# Substitutions in a nanobody against interleukin-1 family member 10

The starting design is a 122-residue nanobody that sits against interleukin-1 family member 10 from Cynocephalidae, mainly through its CDR3 loop. All structures and binding outcomes here are computed; none is measured.

Target sequence: MCSLPMARYYIIKDADQKAVYVRDSQLLVGDPEADNCCAEKICVLPNRGLDRTKVPILLGIQGGSRCLACVETGEGPSLQLEDVCIEDLYKGGEQATRFTFFQSSLGSAFRLEAAAWPGWFLCGPAKPQQPVRLTEESEPSARTKFYFEQSR

Starting nanobody: QVQLVESGGGLVQAGGSLRLSCAASGLTFSNYPMGWFRQAPGKEREFVAAIYPSGSTLYADSVKGRFTISRDNSKNTQYLQMNSLKPEDTAVYYCAASRSILIQDPDDIDYWGQGTQVTVSS

Folding the sequences together gives this model.
């Protein structure tokens, strides 16, 4: 586990109040208790190597020891969880672009756009207990809206 | 153009109370994390308290139980109620807001107020 005194932790929920959590090395949205899990405390750090006006952030799980990453698949980007310390990504700045999301506000909710693939957004599943993924959408939808609740 | 304007600072004896206000224009407070920082002479600005869009609050350990942050969305104003004041609370207090979810590091702050002096005499 990385020691991250500057990092802040959040519980992330979708528009239906379903929480983001981890099961079997996958990032899911739903009711974590149904899977004998807890809502994941998402570790957040800024990417100070990118344009600040786009609000670039890094997202980690398990105390920042694994991070959300965007990986090319030939049919567009795919969301992966990679074994990398979020502090190392923070120190990497621009080199961590495929781990970076641009946070944009939509009322009290946020959308998370993959910095390395413009127009692709973090997206919750249509059905609960299924993986978070990336989607290419021309209009905002409820499945791309996320709410952050401060956690210790 | 975003402006944050503090008021309510002053001189108070130890054990006393003050209430700081911060009115905003050009920014809807309820959509962004907002809070207070303070800076004593010769020291770095330090986090005091925050209120998030969700309504949840966070306090520095040094002020927990004595300070309460709140907001009035209809007036686009946040407040810091400071009770049981100590001489070590003496500082310039700054209203702060962030465009991101991050607010506890001064480097995360996008908008600062002008500051209001709080002096606590022993």
């Amino acid at each position: 586990m990385c020691s991250l005194p500057m990092a802040r932790y959040y519980i992330i929920k979708d528009a239906d109040q379903k929480a983001v959590y981890v099961r079997d090395s996958q990032l899911l949205v739903g009711d974590p208790e149904a899977d004998n899990c807890c809502a994941e405390k998402i570790c957040v750090l800024p990417n100070r190597g990118l344009d600040r006006t786009k609000v670039p952030i890094l997202l980690g799980i398990q105390g920042g020891s694994r991070c959300l990453a965007c990986v090319e698949t030939g049919e567009g980007p795919s969301l992966q969880l990679e074994d990398v310390c979020i502090e190392d990504l923070y120190k990497g700045g621009e080199q961590a672009t495929r781990f970076t999301f641009f946070q944009s506000s939509l009322g009290s909710a946020f959308r998370l756009e993959a910095a390395a693939w413009p127009g692709w957004f973090l997206c919750g599943p249509a059905k609960p207990q299924q993986p978070v993924r990336l989607t290419e959408e021309s209009e905002p939808s409820a499945r791309t809206k996320f709410y952050f609740e401060q956690s210790r | 153009q975003v402006q944050l304007v503090e008021s309510g600072g002053g001189l108070v004896q130890a054990g006393g109370s003050l209430r700081l206000s911060c009115a905003a224009s050009g920014l809807t407070f309820s959509n962004y994390p907002m809070g207070w920082f303070r800076q004593a002479p010769g020291k770095e600005r330090e986090f005091v308290a925050a209120i998030y869009p969700s309504g949840s609050t966070l306090y520095a350990d040094s002020v927990k139980g004595r300070f309460t942050i709140s907001r009035d969305n209809s007036k686009n104003t946040q407040y810091l109620q400071m009770n049981s004041l100590k001489p070590e609370d003496t500082a310039v207090y700054y209203c702060a807001a962030s465009r991101s979810i991050l607010i506890q590091d001064p480097d995360d702050i996008d908008y600062w107020g002008q500051g209001t002096q709080v002096t606590v005499s022993s």

Numbering runs sequentially along each chain, not by an antibody scheme. In CDR3, I101 lies against target Y10, V44, F110 and F148, with backbone hydrogen bonds to Y10 and Q103. Its neighbour L102 rests on target R8, V44, L45 and P46, and binder Q104 hydrogen-bonds to R8. Farther along the loop, D105 and D108 form salt bridges with target R48, and D110 with target R52. Outside CDR3, binder N31, P53 and L58 touch target G107, S108 and Q150, respectively.

## L58S

What is the predicted effect of L58S on binding?

Improvement. Serine at this CDR2 position touches target Q150, as leucine does. Nearby, binder S54 and S56 gain hydrogen bonds to the backbone of target F148 and Q150, and binder P53 reaches target F110. The smaller side chain may let the loop settle closer to that strand. This mutant becomes the reference, the best design so far, on which further substitutions are made and judged.

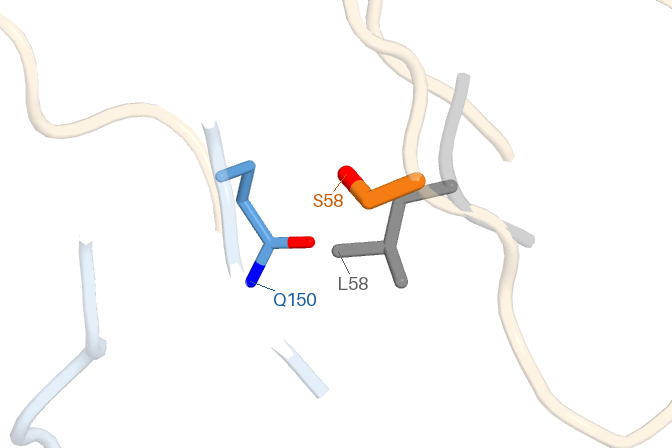
L58S beside target Q150, with the old side chain gray, the new one orange and target residues blue. Each close-up shows one of several predicted models, with close polar atoms joined by dashes; only those that persist from model to model count as bonds in the text.

## S54K and L102F

Are S54K and L102F together predicted to be beneficial, detrimental or neutral?

Detrimental, by a wide margin. In the reference, S54 in CDR2 bonds to the backbone of target F148, and L102 in CDR3 fits against target R8, V44, L45 and P46. The mutant cannot be placed reliably, so its contacts are unknown. Lysine could lose the hydrogen bond and phenylalanine could crowd the leucine's site, but neither is tested alone. Both are dropped.

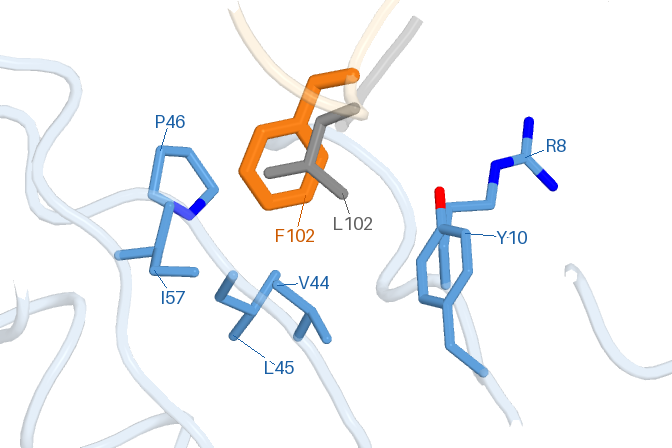
L102F with target R8, Y10, V44, L45, P46 and I57.

## D107E

Is the D107E mutant expected to be a stronger binder?

No, it is predicted to bind about as well. D107 in CDR3 uses its backbone to bond to target R48 and R52. The longer glutamate keeps the bond to R52 and meets R48 through packing and a salt bridge instead. The exchange brings no clear advantage, and D107 stays.

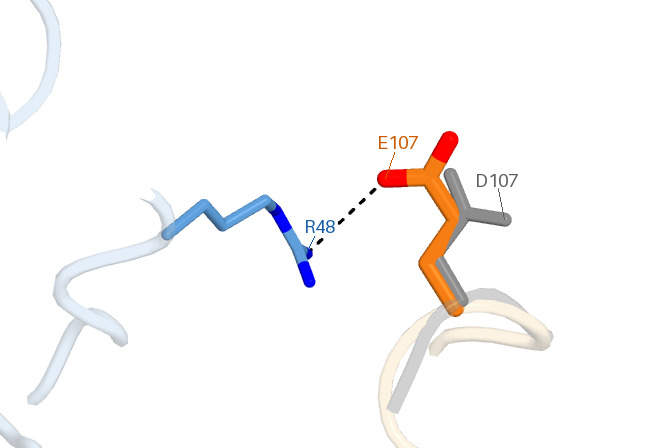
D107E beside target R48.

## P33N

Would P33N be a gain or a loss for modelled binding?

A loss. P33 in CDR1 has no consistent contact with the target, and asparagine only grazes target F110. Binder N31 leaves target G107, and binder Y52 leaves target Y10 and Q150, although binder S58 gains a hydrogen bond to Q150 and I101 gains contact with target Q103. Proline's rigid ring may help position its neighbours. It is retained.

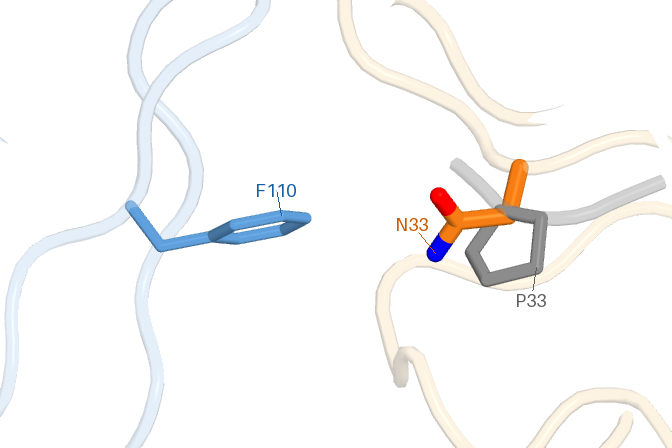
P33N beside target F110.

## D110S

Would swapping the reference for the D110S mutant improve predicted binding?

No, it is a setback. D110 in CDR3 forms a salt bridge with target R52, which the short, neutral serine scarcely reaches. Binder P53, S54 and R99 also lose their links to target F110, F148 and Q103, while binder S100 and I101 gain some packing. The charge pair probably steadies the wider interface, and D110 stays.

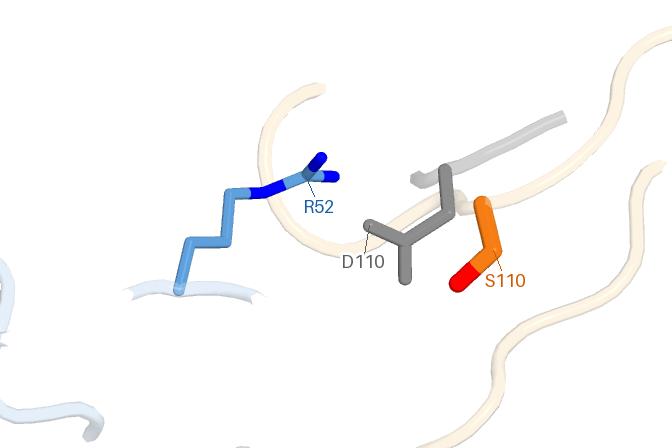
D110S beside target R52.

## Y32G

What verdict describes the computed effect of Y32G on binding?

None. Y32 in CDR1 only brushes target S105, and glycine makes no lasting contact. The aromatic ring seems to contribute little to the interface. The reference is unchanged.

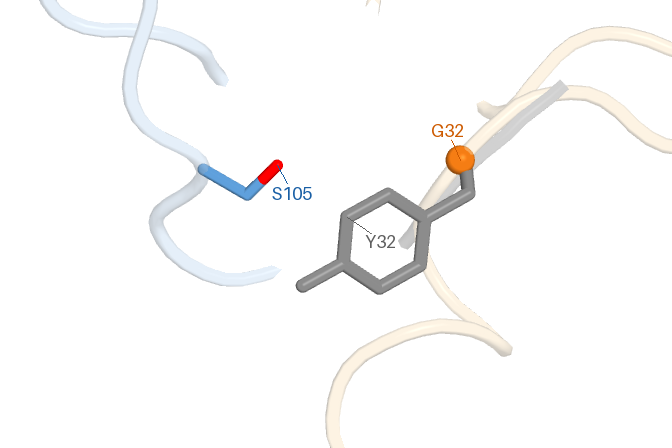
Y32G beside target S105.

## D108E and I109V

Which label fits the prediction for D108E with I109V: beneficial, detrimental or neutral?

Beneficial. Both CDR3 positions keep their backbone hydrogen bonds to target R52. E108 preserves the salt bridge with target R48 and also lies against P46, while binder I101 gains packing with target Q103. Glutamate's extra reach is a plausible cause, but the smaller valine could also help the loop settle, and their effects cannot be separated. Both enter the reference.

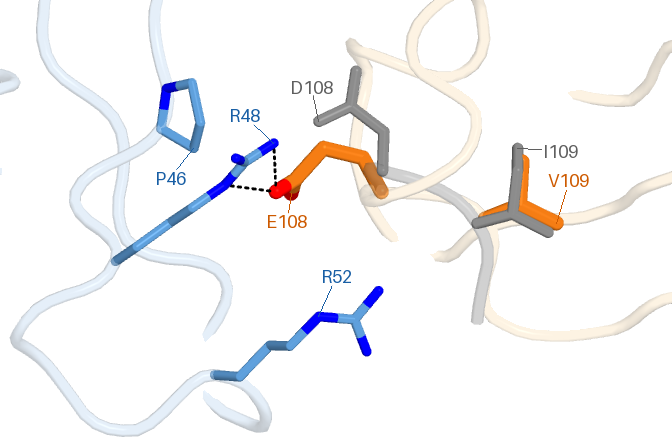
D108E and I109V with target P46, R48 and R52.

## T57H and S58T

Does combining T57H and S58T give a stronger binder in the prediction?

No, the two designs are roughly level. In CDR2, T57 has only a glancing contact with target Q150, and histidine finds no regular partner. Threonine at 58 rests against Q150 much as serine does, suggesting that either small hydroxyl side chain fits. Neither substitution is kept.

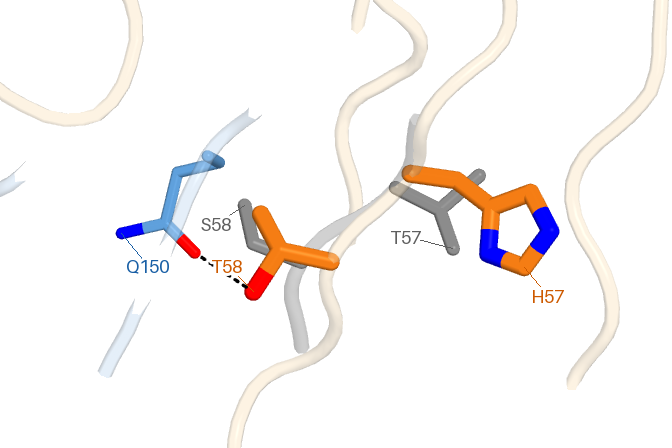
T57H and S58T beside target Q150.

## Y32Q

Is Y32Q a predicted gain or loss for binding?

Neither one. Glutamine gives up the tyrosine's faint contact with target S105 and establishes nothing steady in its place. As with glycine, the result suggests that the target asks little of this CDR1 side chain. Y32 remains.

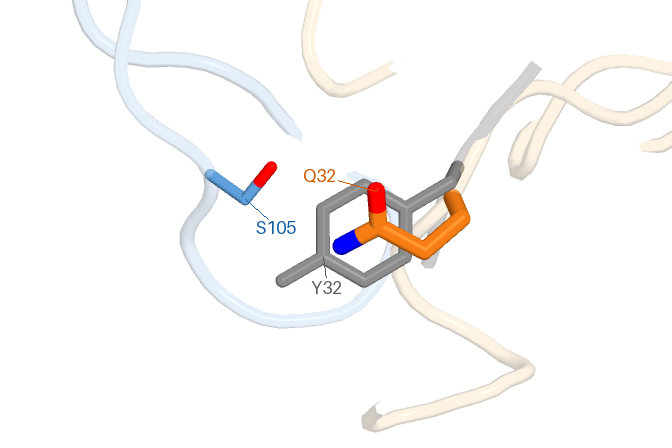
Y32Q beside target S105.

## L102E

Would the L102E mutant be expected to improve on the reference?

No, it is a large setback. L102 in CDR3 covers the nonpolar target residues V44, L45 and P46, along with R8. With glutamate there is no dependable bound arrangement to inspect. The likely problem is the cost of burying a charge against a mostly hydrophobic patch, even with an arginine nearby. Leucine stays.

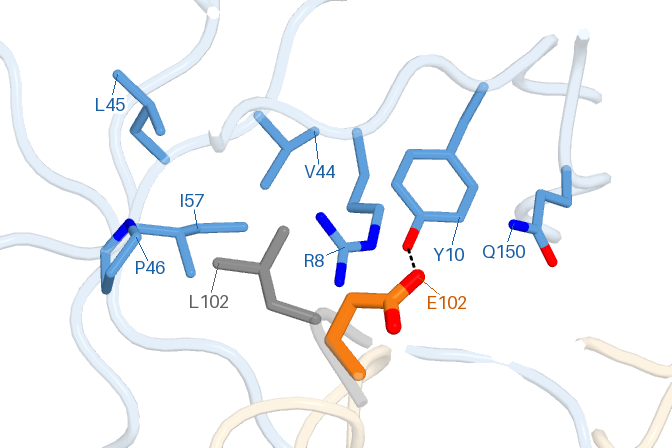
L102E with target R8, Y10, V44, L45, P46, I57 and Q150.

## N31L and I101L

What follows for predicted binding from N31L with I101L?

Decline, and a steep one. In CDR1, L31 keeps the asparagine's contact with target G107 and adds a backbone hydrogen bond to S105. In CDR3, L101 keeps the isoleucine's backbone bonds and its packing against target Y10, Q103, F110 and F148. These contacts do not explain the result, and this mutant cannot show which substitution is responsible. The pair is discarded.

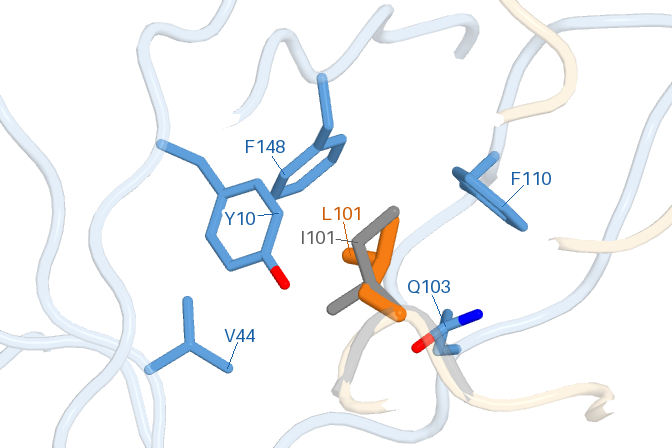
I101L with target Y10, V44, Q103, F110 and F148.

## Y52L

Is the modelled effect of Y52L beneficial, detrimental or neutral?

Beneficial. Tyrosine at this CDR2 position touches target Y10 and Q150, and leucine reaches F148 as well. Binder S56 and S58 gain hydrogen bonds to Q150, and binder L102 meets Y10, though binder N31 loses contact with target G107. A more compact hydrophobic side chain seems to fit better beside the target's aromatic rings. Y52L joins the reference.

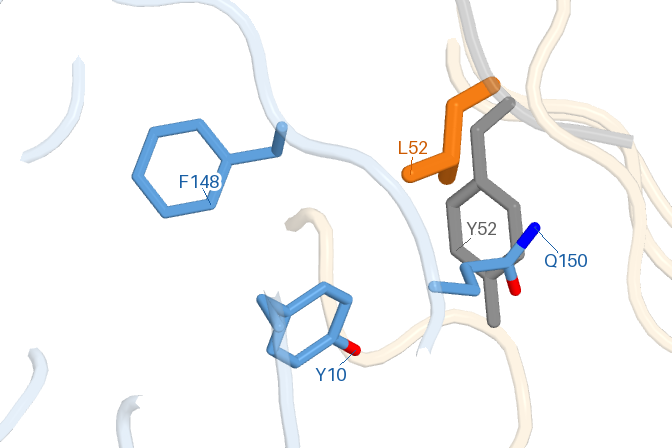
Y52L with target Y10, F148 and Q150.

## I101L

Is a mutant with I101L alone predicted to bind more strongly?

No, about equally. Leucine keeps this CDR3 position's backbone bonds to target Y10 and Q103 and most of its packing, but misses V44. Binder L102 loses contact with Y10, while binder R99 reaches target T53. This tolerance casts suspicion on N31L, or on the combination, in the earlier pair, although the reference has since changed at position 52. I101 stays.

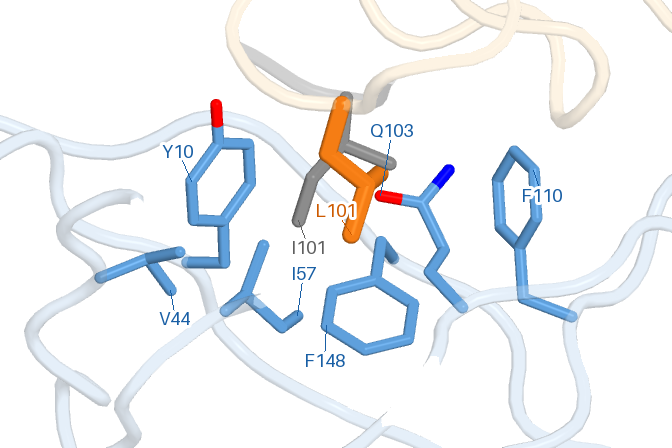
I101L with target Y10, V44, I57, Q103, F110 and F148.

## D105E

Would D105E count as a gain or a loss in computed binding?

Neither. D105 in CDR3 forms a salt bridge with target R48, whereas glutamate merely skims P5 and R8. Binder R99 also comes near the like charge of target R52. Both changes look unfavorable, but binder E108 also pairs with R48 and may make this bridge dispensable. The reference keeps D105.

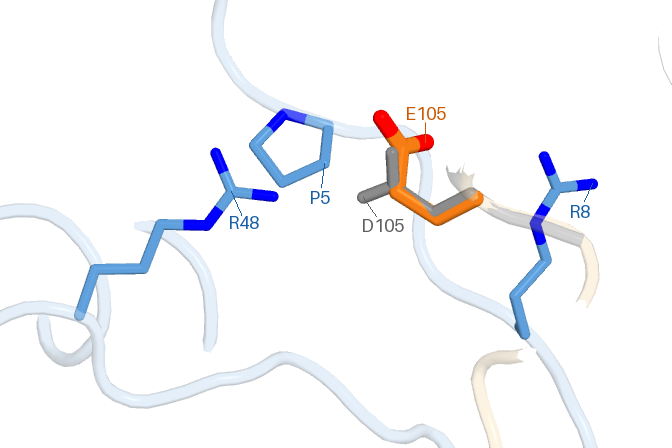
D105E with target P5, R8 and R48.

## D107E on the current reference

Would adding D107E improve predicted binding now that the reference carries L52, E108 and V109?

No, it is a lateral change. Glutamate keeps the aspartate's backbone bond to target R52 and again adds packing and a salt bridge with R48. That arginine already has acidic partners in CDR3, so another may be worth little. The substitution is not adopted.

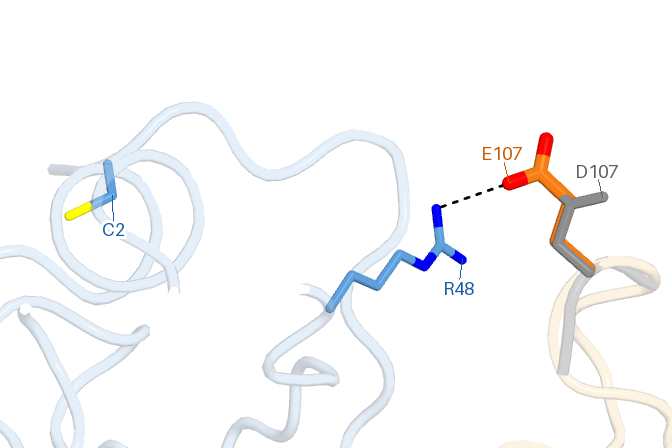
D107E with target C2 and R48.

## N31R

What change in binding, is predicted for N31R?

None. N31 in CDR1 now lies against target S105 and bonds to it through the backbone. Arginine keeps the contact but loses the hydrogen bond, which apparently matters little at this edge of the interface. N31 remains.

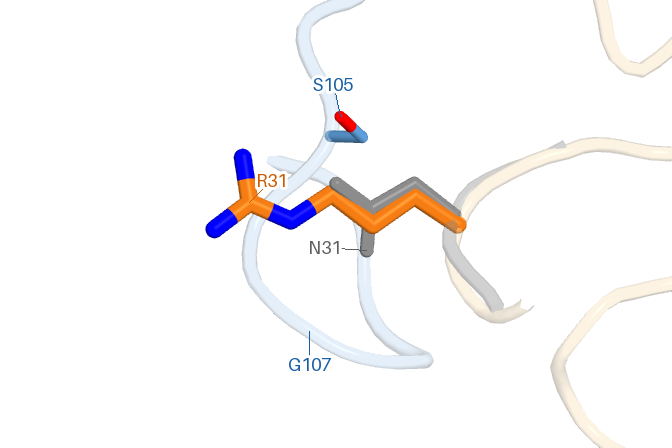
N31R with target S105 and G107.

## L52R

Should the predicted effect of L52R be called beneficial, detrimental or neutral?

Strongly detrimental. Arginine trades the leucine's packing against target Y10, F148 and Q150 for a hydrogen bond to Q150. Elsewhere in CDR2, S54 loses its bond to the F148 backbone, S56 its backbone bond to Q150, and S58 its packing there. A long, charged side chain probably fits poorly on this aromatic surface and displaces the loop. L52 is retained.

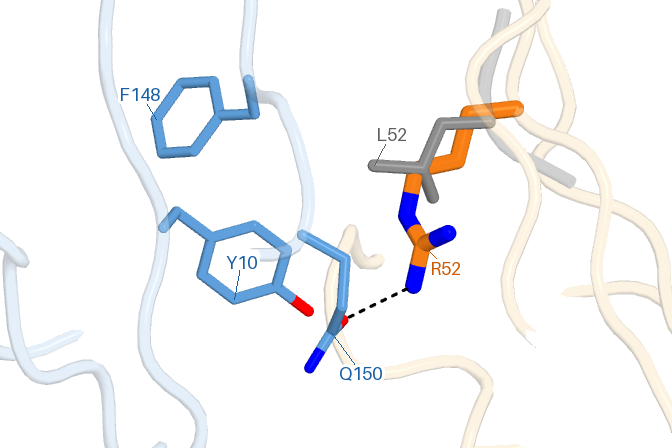
L52R with target Y10, F148 and Q150.

## I101V

Is the I101V mutant modelled as a stronger binder?

No, it comes out much the same. Valine preserves the backbone bonds to target Y10 and Q103 and still lies against those residues, F110 and F148. Its contact with target V44 is lost, as is that of binder L102 with Y10. This CDR3 site seems to accept branched hydrophobic side chains of somewhat different shapes. The reference stands.

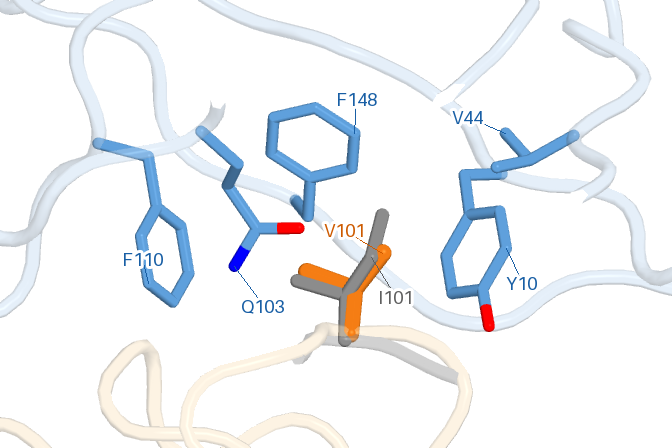
I101V with target Y10, V44, Q103, F110 and F148.

## The design with Y52L, L58S, D108E and I109V

The best design overall carries these four substitutions. It is predicted to bind far better than the starting nanobody, and its interface is modelled with confidence.

Final nanobody: QVQLVESGGGLVQAGGSLRLSCAASGLTFSNYPMGWFRQAPGKEREFVAAILPSGSTSYADSVKGRFTISRDNSKNTQYLQMNSLKPEDTAVYYCAASRSILIQDPDEVDYWGQGTQVTVSS

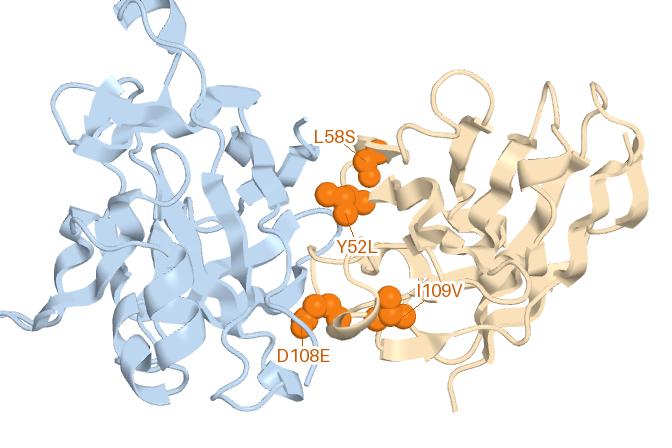
The whole final complex, with the target pale blue, the binder pale orange and side chains that differ from the start as orange spheres.

## What does this target want from a binder?

The predictions favor a hydrophobic centre, with binder positions 52, 101 and 102 covering the surface around target Y10, V44, P46, F110 and F148. Leucine does better than tyrosine at 52, isoleucine, leucine and valine do about equally well at 101, and leucine is the residue to keep at 102.

On one side of that centre, they favor small hydroxyl-bearing residues in CDR2, where S54, S56 and S58 hydrogen-bond along the target strand from F148 to Q150. On the other, they favor an acidic CDR3 stretch facing target R48 and R52, with D110 retained and E108 accompanied by V109. Lengthening the acids at binder 105 or 107 adds nothing evident, nor does changing Y32.

The predictions argue against arginine at binder 52, glutamate at 102, and the pairs S54K with L102F and N31L with I101L. They also disfavor, less sharply, removing the charge at binder 110 or replacing P33, which appears to matter more than its direct contacts suggest.